Side-chain changes in an antibody Fv against a PadR family regulator

The target was a PadR family transcriptional regulator from Luedemannella, possibly a single domain of it. The site spanned a charged helical surface, neighbouring strands and acidic loops.

Target sequence: MDTTQLLKGVLDLAVLAVLRDEDGYGYDILRRLRSSGLEEVGDASVYGTLRRLFQAGYLTTYVVPSEEGPHRKYYALNAAGRSQLATSGKVWRAFATTMDTILAERGATT

Starting Fv: VH: EVQLVESGGGLVQPGGSLRLSCAASGYTFTFRDMHWVRQAPGKGLEWVARVDPESGKTSYNQKFKGRFTLSVDNSKNTAYLQMNSLRAEDTAVYYCARHPIMWWGQGTLVTVSS VL: DIQMTQSPSSLSASVGDRVTITCRSSQSISYKNYKPLLHWYQQKPGKAPKLLIYTVDRLKSGVPSRFSGSGSGTDFTLTISSLQPEDFATYFCSQQYTTPITFGQGTKVEIK

The predicted pose of the binder on its target:
Amino acid sequence: MDTTQLLKGVLDLAVLAVLRDEDGYGYDILRRLRSSGLEEVGDASVYGTLRRLFQAGYLTTYVVPSEEGPHRKYYALNAAGRSQLATSGKVWRAFATTMDTILAERGATT
Amino acid sequence: EVQLVESGGGLVQPGGSLRLSCAASGYTFTFRDMHWVRQAPGKGLEWVARVDPESGKTSYNQKFKGRFTLSVDNSKNTAYLQMNSLRAEDTAVYYCARHPIMWWGQGTLVTVSS
Amino acid sequence: DIQMTQSPSSLSASVGDRVTITCRSSQSISYKNYKPLLHWYQQKPGKAPKLLIYTVDRLKSGVPSRFSGSGSGTDFTLTISSLQPEDFATYFCSQQYTTPITFGQGTKVEIK
Repeated sequence: MDTTQLLKGVLDLAVLAVLRDEDGYGYDILRRLRSSGLEEVGDASVYGTLRRLFQAGYLTTYVVPSEEGPHRKYYALNAAGRSQLATSGKVWRAFATTMDTILAERGATT
Repeated sequence: EVQLVESGGGLVQPGGSLRLSCAASGYTFTFRDMHWVRQAPGKGLEWVARVDPESGKTSYNQKFKGRFTLSVDNSKNTAYLQMNSLRAEDTAVYYCARHPIMWWGQGTLVTVSS
Repeated sequence: DIQMTQSPSSLSASVGDRVTITCRSSQSISYKNYKPLLHWYQQKPGKAPKLLIYTVDRLKSGVPSRFSGSGSGTDFTLTISSLQPEDFATYFCSQQYTTPITFGQGTKVEIK
């Protein structure tokens, strides 16, 4: 199992966290995720995640026109999105603690 | 957190020149446009110019036609506003602000007086 | 250029009062069916502007819920539902749909 398969389970949470910090557009969010250490995340995964979160009612959007290039569609968390981030973060922390326990070897260093 | 720090303001004579700097931190500098906005004492806000740090492309308020030049140094995460042929009416606090929803620096005062 | 006209220029009110400030754009500041790019700022003496509300009605994180925005087309309103002593400031709207970016002239709110 590689990093790409691990990402399938957590990318929603990562995108919510990025948008909690600041509204963003697709390429912006991709670059922010990569700079945070998720270097293998791809465009299609981020776009698909944004679509899924928007359809679930967690995001709002606005468009900023550009005089020299394509208009940029920004995504922002709404109240439901902030609540979902809090809930999903708690679930992730519990899961991560459990996995660390299961993966621990008695009498071994990490 | 986003921080914008302007510098380079001061007293200058009419006809003189001054270069303002805006040092940015807390985000990736090339991801957002940088704007300059000024406010004369006791007056409202007036947009001056913007730059896309990634492409280097700029737009200017026509009011400042040819007198002001905005540039970036991406290696220093800094935008520069070069102001030439300064006039008394250019006396203002100059802010840098990051787009699309402006995050403002503290401003730097430019005084143009004999 | 898109002119932003703000009303009133100043007002005095007591703590607890409901305050409204209006802003009108000289033309549309919307891309297609998306929210108008109309933002509200608060500025205290000697300080940089602080964002309160963006895209008409979206409250910036950390801004008290007594602030709200509304409007459509070219007519927009900032409301403070119950004025507090810390709300003494100048308020202005801004359109950031097209360059030159333009600002309302400001409304000075004074507390009696």

All structures and binding effects here were inferred by computation, not observed. Numbering ran sequentially along each chain, and antibody residues are marked heavy or light. Each variant was compared with the baseline, the best design up to that point.

The first variant combined heavy F31Y (CDR-H1) and heavy K57N (CDR-H2), and the predicted verdict was neutral for binding. Tyrosine still lay against target R31 and R32, although the backbone hydrogen bond to target Y25 was lost. Asparagine rested on target E68 as lysine had, suggesting that this contact needed no positive charge. The baseline stayed.

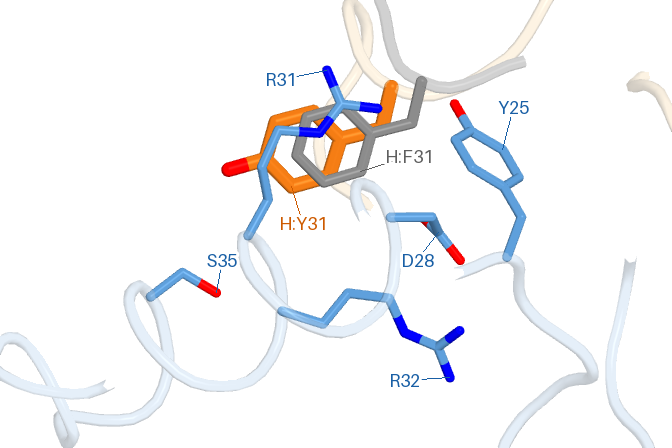
Heavy F31Y beside target Y25, R31 and R32, with the old side chain gray, the new one orange and target residues blue. The close-ups each come from a single predicted structure, whose polar contacts are dashed; the discussion ignores those that don't recur across predictions.

Heavy F31D with light Y31M (CDR-L1) was predicted to destabilize the complex greatly. No reliable pose emerged. The changes removed the rings that had covered target R31 and R32 on one side and target V63 and H71 on the other, and either loss could have mattered.

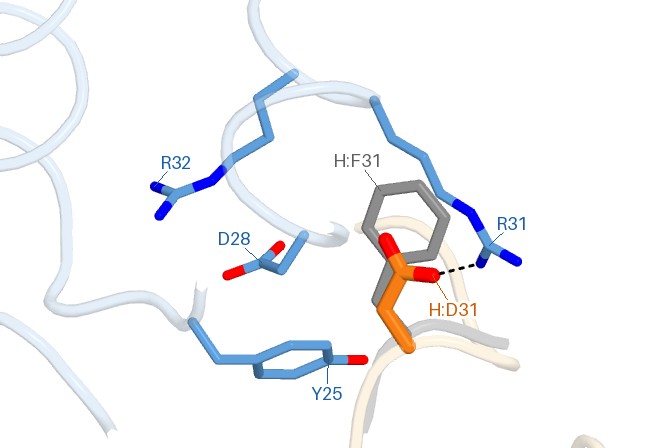
Heavy F31D with target Y25, D28, R31 and R32.

Following heavy S59K (CDR-H2) and light Y31L, the modelled complex was less stable. Lysine turned a marginal contact with target E67 into a salt bridge. Leucine kept target V63 but traded H71 for P65. Losing the ring's contact with the histidine may have outweighed the new charge pair.

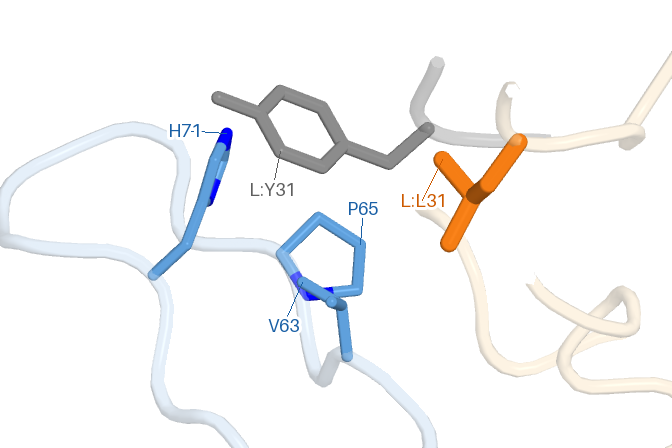
Light Y31L with target V63, P65 and H71.

For heavy F31Y with heavy R50K (CDR-H2), the computed verdict was neutral, and the baseline stayed. Tyrosine remained on target R31 and R32, with hydrogen bonding moving from target Y25 to R31. Lysine lost arginine's salt bridge to target E68 and only grazed E67, so that bridge appeared dispensable or compensated.

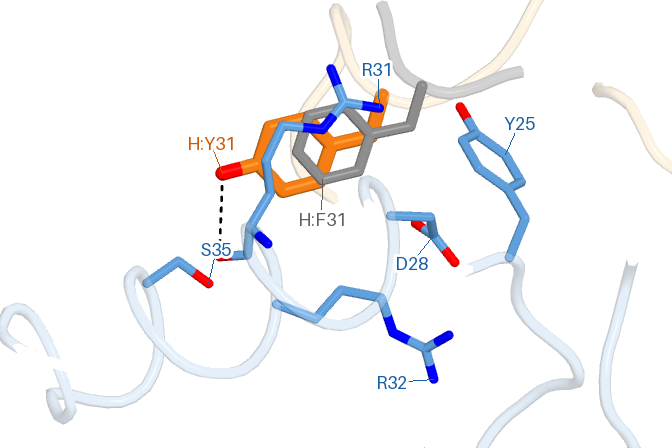
Heavy F31Y with target Y25, R31, R32 and S35.

Heavy K57E with light Y54H, a framework change, strongly destabilized the predicted complex. No dependable pose was found. Glutamate would have put a negative charge beside target E68, while the shorter histidine might have missed the tyrosine's hydrogen bond to target D23 and its contact with Y62.

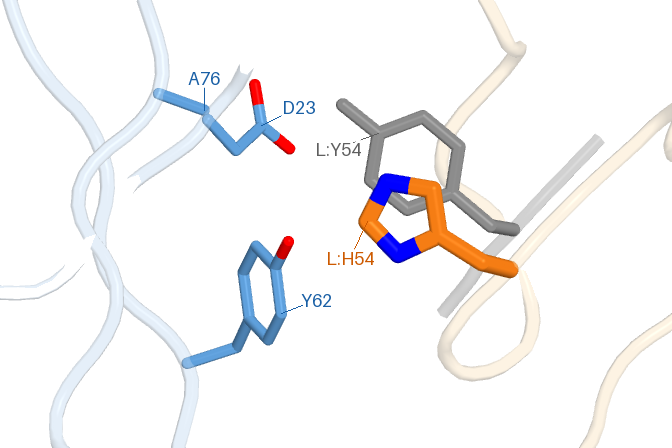
Light Y54H with target D23, Y62 and A76.

After heavy F31E and light Y34W (CDR-L1), the complex was computed to be far less stable. Glutamate formed a salt bridge with target R31, but heavy E54 lost its own, so the charge pair merely moved. The new acid also sat near target D28 and no longer covered target R32. Tryptophan spread from target V63 onto T61 and Y62, without rescuing the variant.

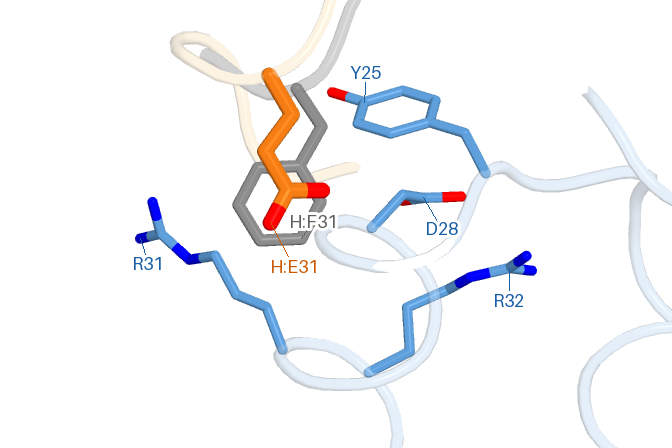
Heavy F31E with target Y25, D28, R31 and R32.

The next variant carried heavy R98T (CDR-H3) and light L37V (CDR-L1), and was judged strongly destabilizing for predicted binding. Threonine gave up the salt bridge to target E22. Valine, a carbon shorter than leucine, only brushed target V63, V64 and P65 where leucine had sat against V64.

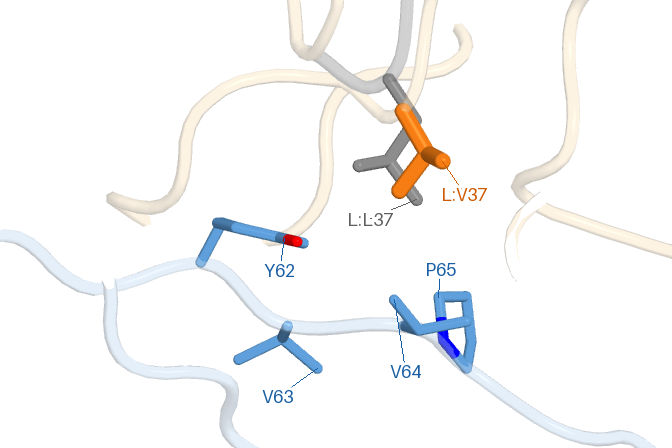
Light L37V with target V63, V64 and P65.

Heavy F31Y with light Y34V was expected to destabilize the complex severely. The pose was too uncertain to read. Since heavy F31Y had been tolerated in other pairings, suspicion fell on the branched valine replacing the tyrosine against target V63.

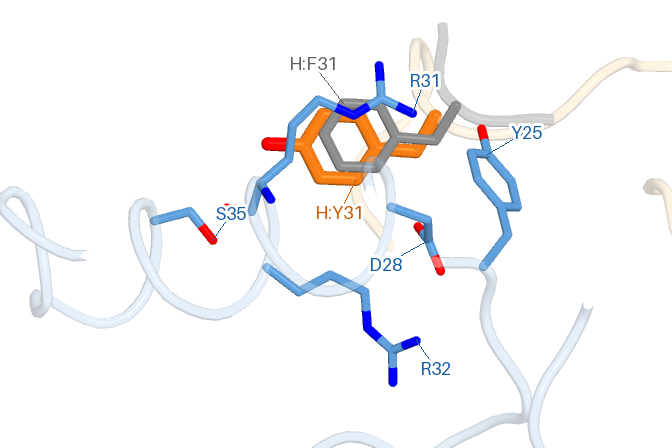
Heavy F31Y with target Y25, D28, R31 and R32.

With heavy R32V (CDR-H1) and light L37I, the modelled complex became much less stable. There was no trustworthy pose. Valine could not replace arginine's salt bridges to target E22 and D28 or its hydrogen bond to the target D23 backbone, and isoleucine altered the shape offered to target V64.

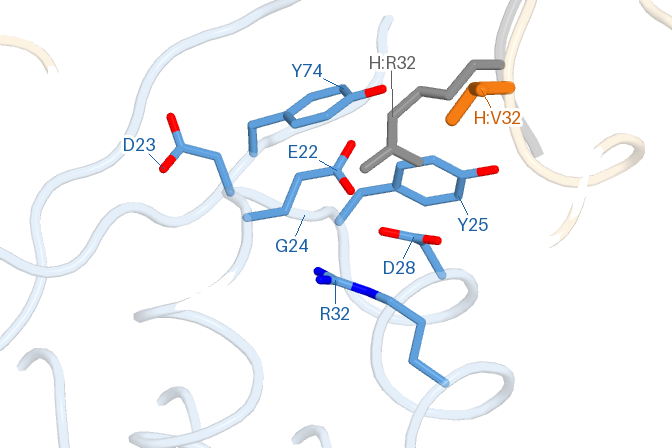
Heavy R32V with target E22, D23, D28 and R32.

The predicted verdict on heavy D52E (CDR-H2) with light T98N (CDR-L3) was neutral, and neither was kept. Neither new residue held a steady target contact. The like-charge approach of heavy D52 to target E68 disappeared, but so did heavy R50's salt bridge to it, and these effects may have cancelled.

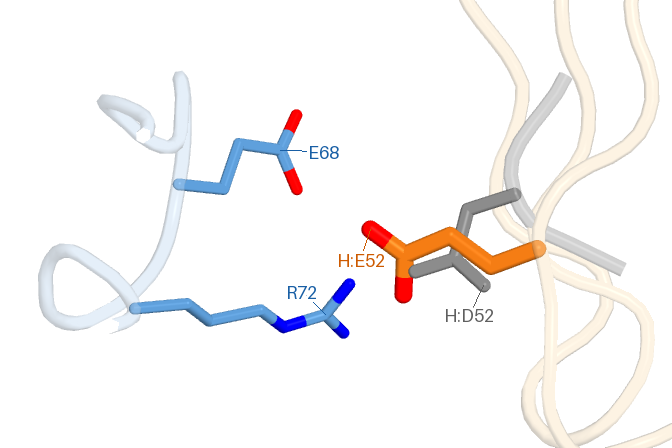
Heavy D52E with target E68 and R72.

Heavy R98G with heavy I101W, both in CDR-H3, left the computed stability about unchanged, and the baseline stayed. The heavy R98 salt bridge to target E22 vanished, and tryptophan found no lasting contact. Heavy R32 settled against E22 but lost its hydrogen bond to target D23. The bridge from heavy R98 thus seemed expendable in this pairing.

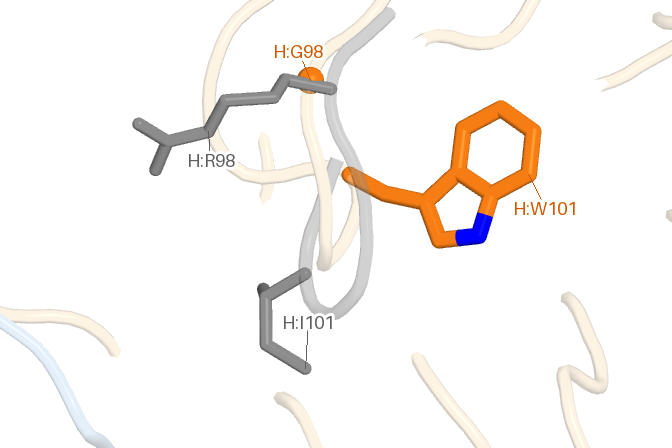
Heavy I101W and R98G, with the old binder laid onto the new pose and no target residue close enough to draw.

Following heavy K57R and light T55N (CDR-L2), the predicted complex was more stable, and this became the baseline. Arginine lay on target E68 and asparagine on target Y62, just as their predecessors had. Light Y34 gained contact with Y62 while light Y54 lost it. These small shifts did not explain the gain.

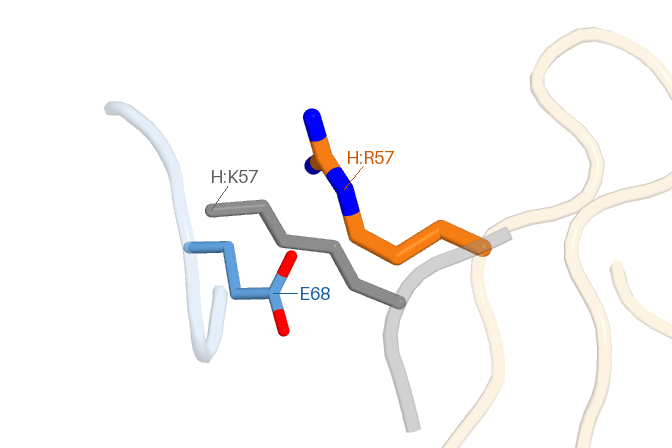
Heavy K57R with target E68.

Light Y34S with light T99R (CDR-L3) was judged stabilizing for modelled binding, and both were carried forward. Serine gave up target Y62 but stayed on V63 and hydrogen bonded to its backbone, as suits a small hydroxyl side chain beside a strand. Arginine replaced threonine's hydrogen bond to target E67 with salt bridges to E67 and E68. Either change could have supplied the gain.

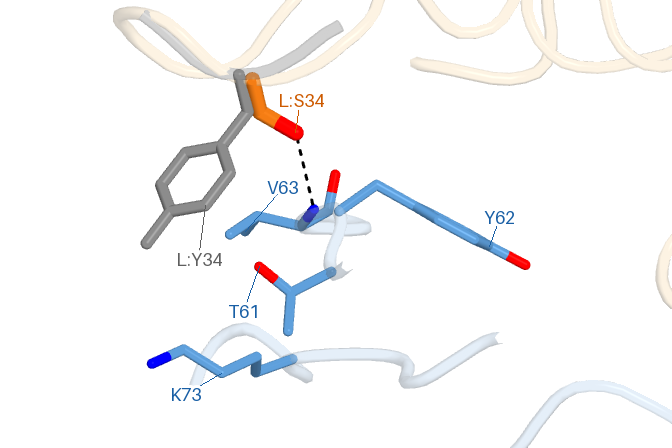
Light Y34S with target T61, Y62, V63 and K73.

Heavy R57Y with heavy P100S (CDR-H3) was predicted to stabilize the complex, giving a new baseline. Arginine had by then only skimmed target E68, whereas tyrosine lay against it, perhaps helped by its broad ring. Serine lost proline's faint contact with target E22, and neighbouring heavy H99 switched from hydrogen bonding with target Y74 to resting against it.

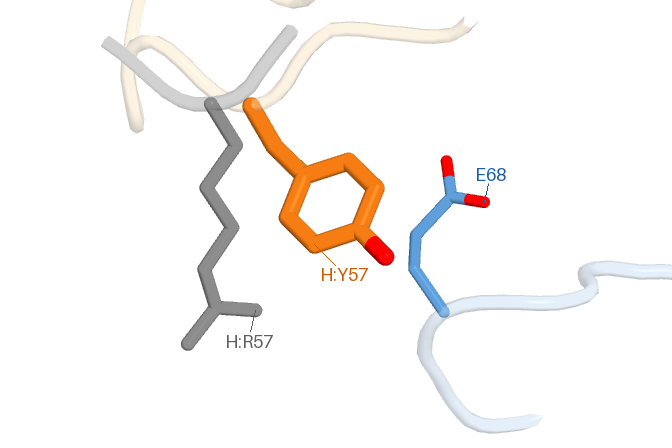
Heavy R57Y with target E68.

After heavy F31Y and heavy R98F, the computed complex was far less stable. No credible pose was obtained. Tyrosine had been tolerated earlier, so the likelier cause was the bulky phenylalanine facing target E22. Losing the salt bridge alone seemed insufficient, given the neutral glycine variant.

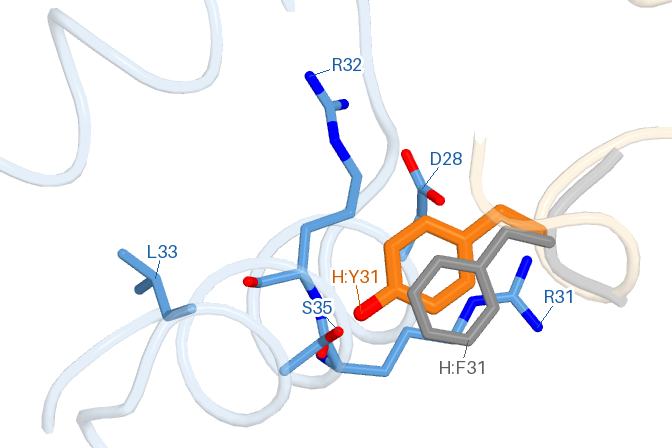
Heavy F31Y near target R31, R32 and S35, with the variant laid onto the earlier design's pose.

For heavy F31L with heavy E54D (CDR-H2), the predicted verdict was strongly destabilizing. Leucine stayed on target R31 and R32 but lost S35, and its backbone hydrogen bond moved from target R31 to Y25. Aspartate lost both glutamate's salt bridge to target R31 and its hydrogen bond to Y27, probably for lack of reach. A new hydrogen bond from heavy T30 to target R31 did not compensate.

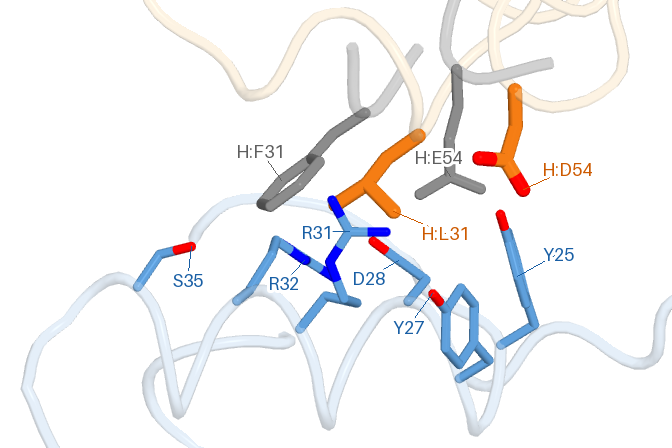
Heavy F31L and E54D with target Y25, Y27, R31 and S35.

Heavy R32S with light Y97F (CDR-L3) destabilized the modelled complex by a wide margin. Serine lost the links to target D23 and D28 and scarcely reached E22, while phenylalanine kept tyrosine's contact with target P65. This pointed to the missing arginine, despite new hydrogen bonds from heavy S55 and H99 to target E68 and E22, respectively.

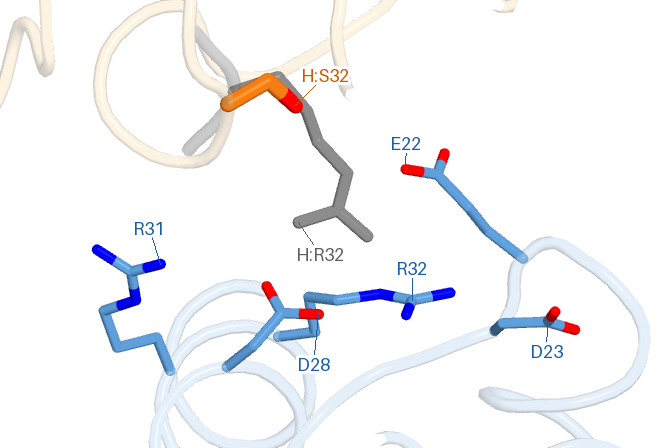
Heavy R32S with target E22, D23 and D28.

Following light Y97N and light R99G, the complex was predicted to be much less stable. Asparagine hardly met target P65, and glycine lost what had become only a faint contact with target E67. The missing ring on the proline seemed the larger loss. Heavy F31 also lost its hydrogen bond to target R31 and its contact with S35, and a new salt bridge from heavy D33 to target R72 did not make up the difference.

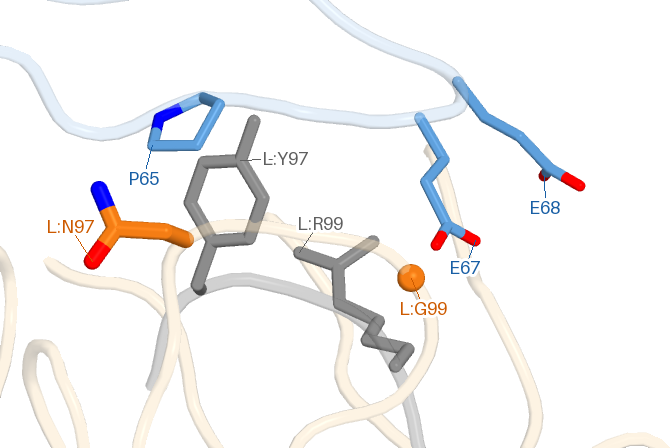
Light Y97N and R99G with target P65, E67 and E68.

The best design carried heavy K57Y and P100S with light Y34S, T55N and T99R. It was predicted to bind far better than the start, with a confidently modelled interface.

Final Fv: VH: EVQLVESGGGLVQPGGSLRLSCAASGYTFTFRDMHWVRQAPGKGLEWVARVDPESGYTSYNQKFKGRFTLSVDNSKNTAYLQMNSLRAEDTAVYYCARHSIMWWGQGTLVTVSS VL: DIQMTQSPSSLSASVGDRVTITCRSSQSISYKNSKPLLHWYQQKPGKAPKLLIYNVDRLKSGVPSRFSGSGSGTDFTLTISSLQPEDFATYFCSQQYTRPITFGQGTKVEIK

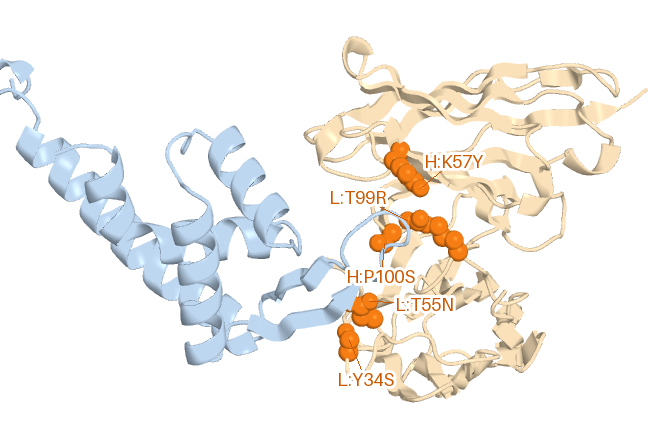
The final complex, with the target pale blue, the binder pale orange and side chains differing from the start as orange spheres.

Because changes came in pairs, the preferences at single positions remained inferences. On the charged surface, the predictions favored arginine at heavy 32 for target E22 and D28, an aromatic ring at heavy 31 over target R31 and R32, and a full-length glutamate at heavy 54 for target Y27 and R31. Along the strand and adjoining loop, they favored tyrosine at light 31 for target V63 and H71, serine at light 34 for the V63 backbone, leucine at light 37 for V64, and a ring at light 97 for P65. Tyrosine at heavy 57 and arginine at light 99 suited the region of target E67 and E68, though the latter's salt bridges did not persist. Light Y54 and R58 held hydrogen bonds to target D23 and T60.

The predictions disfavored variants with acids at heavy 31 or 57, short side chains at heavy 32, valine or isoleucine at light 37, valine or tryptophan at light 34, or phenylalanine at heavy 98. An added salt bridge did not ensure a predicted gain, particularly where an aromatic contact was lost alongside it.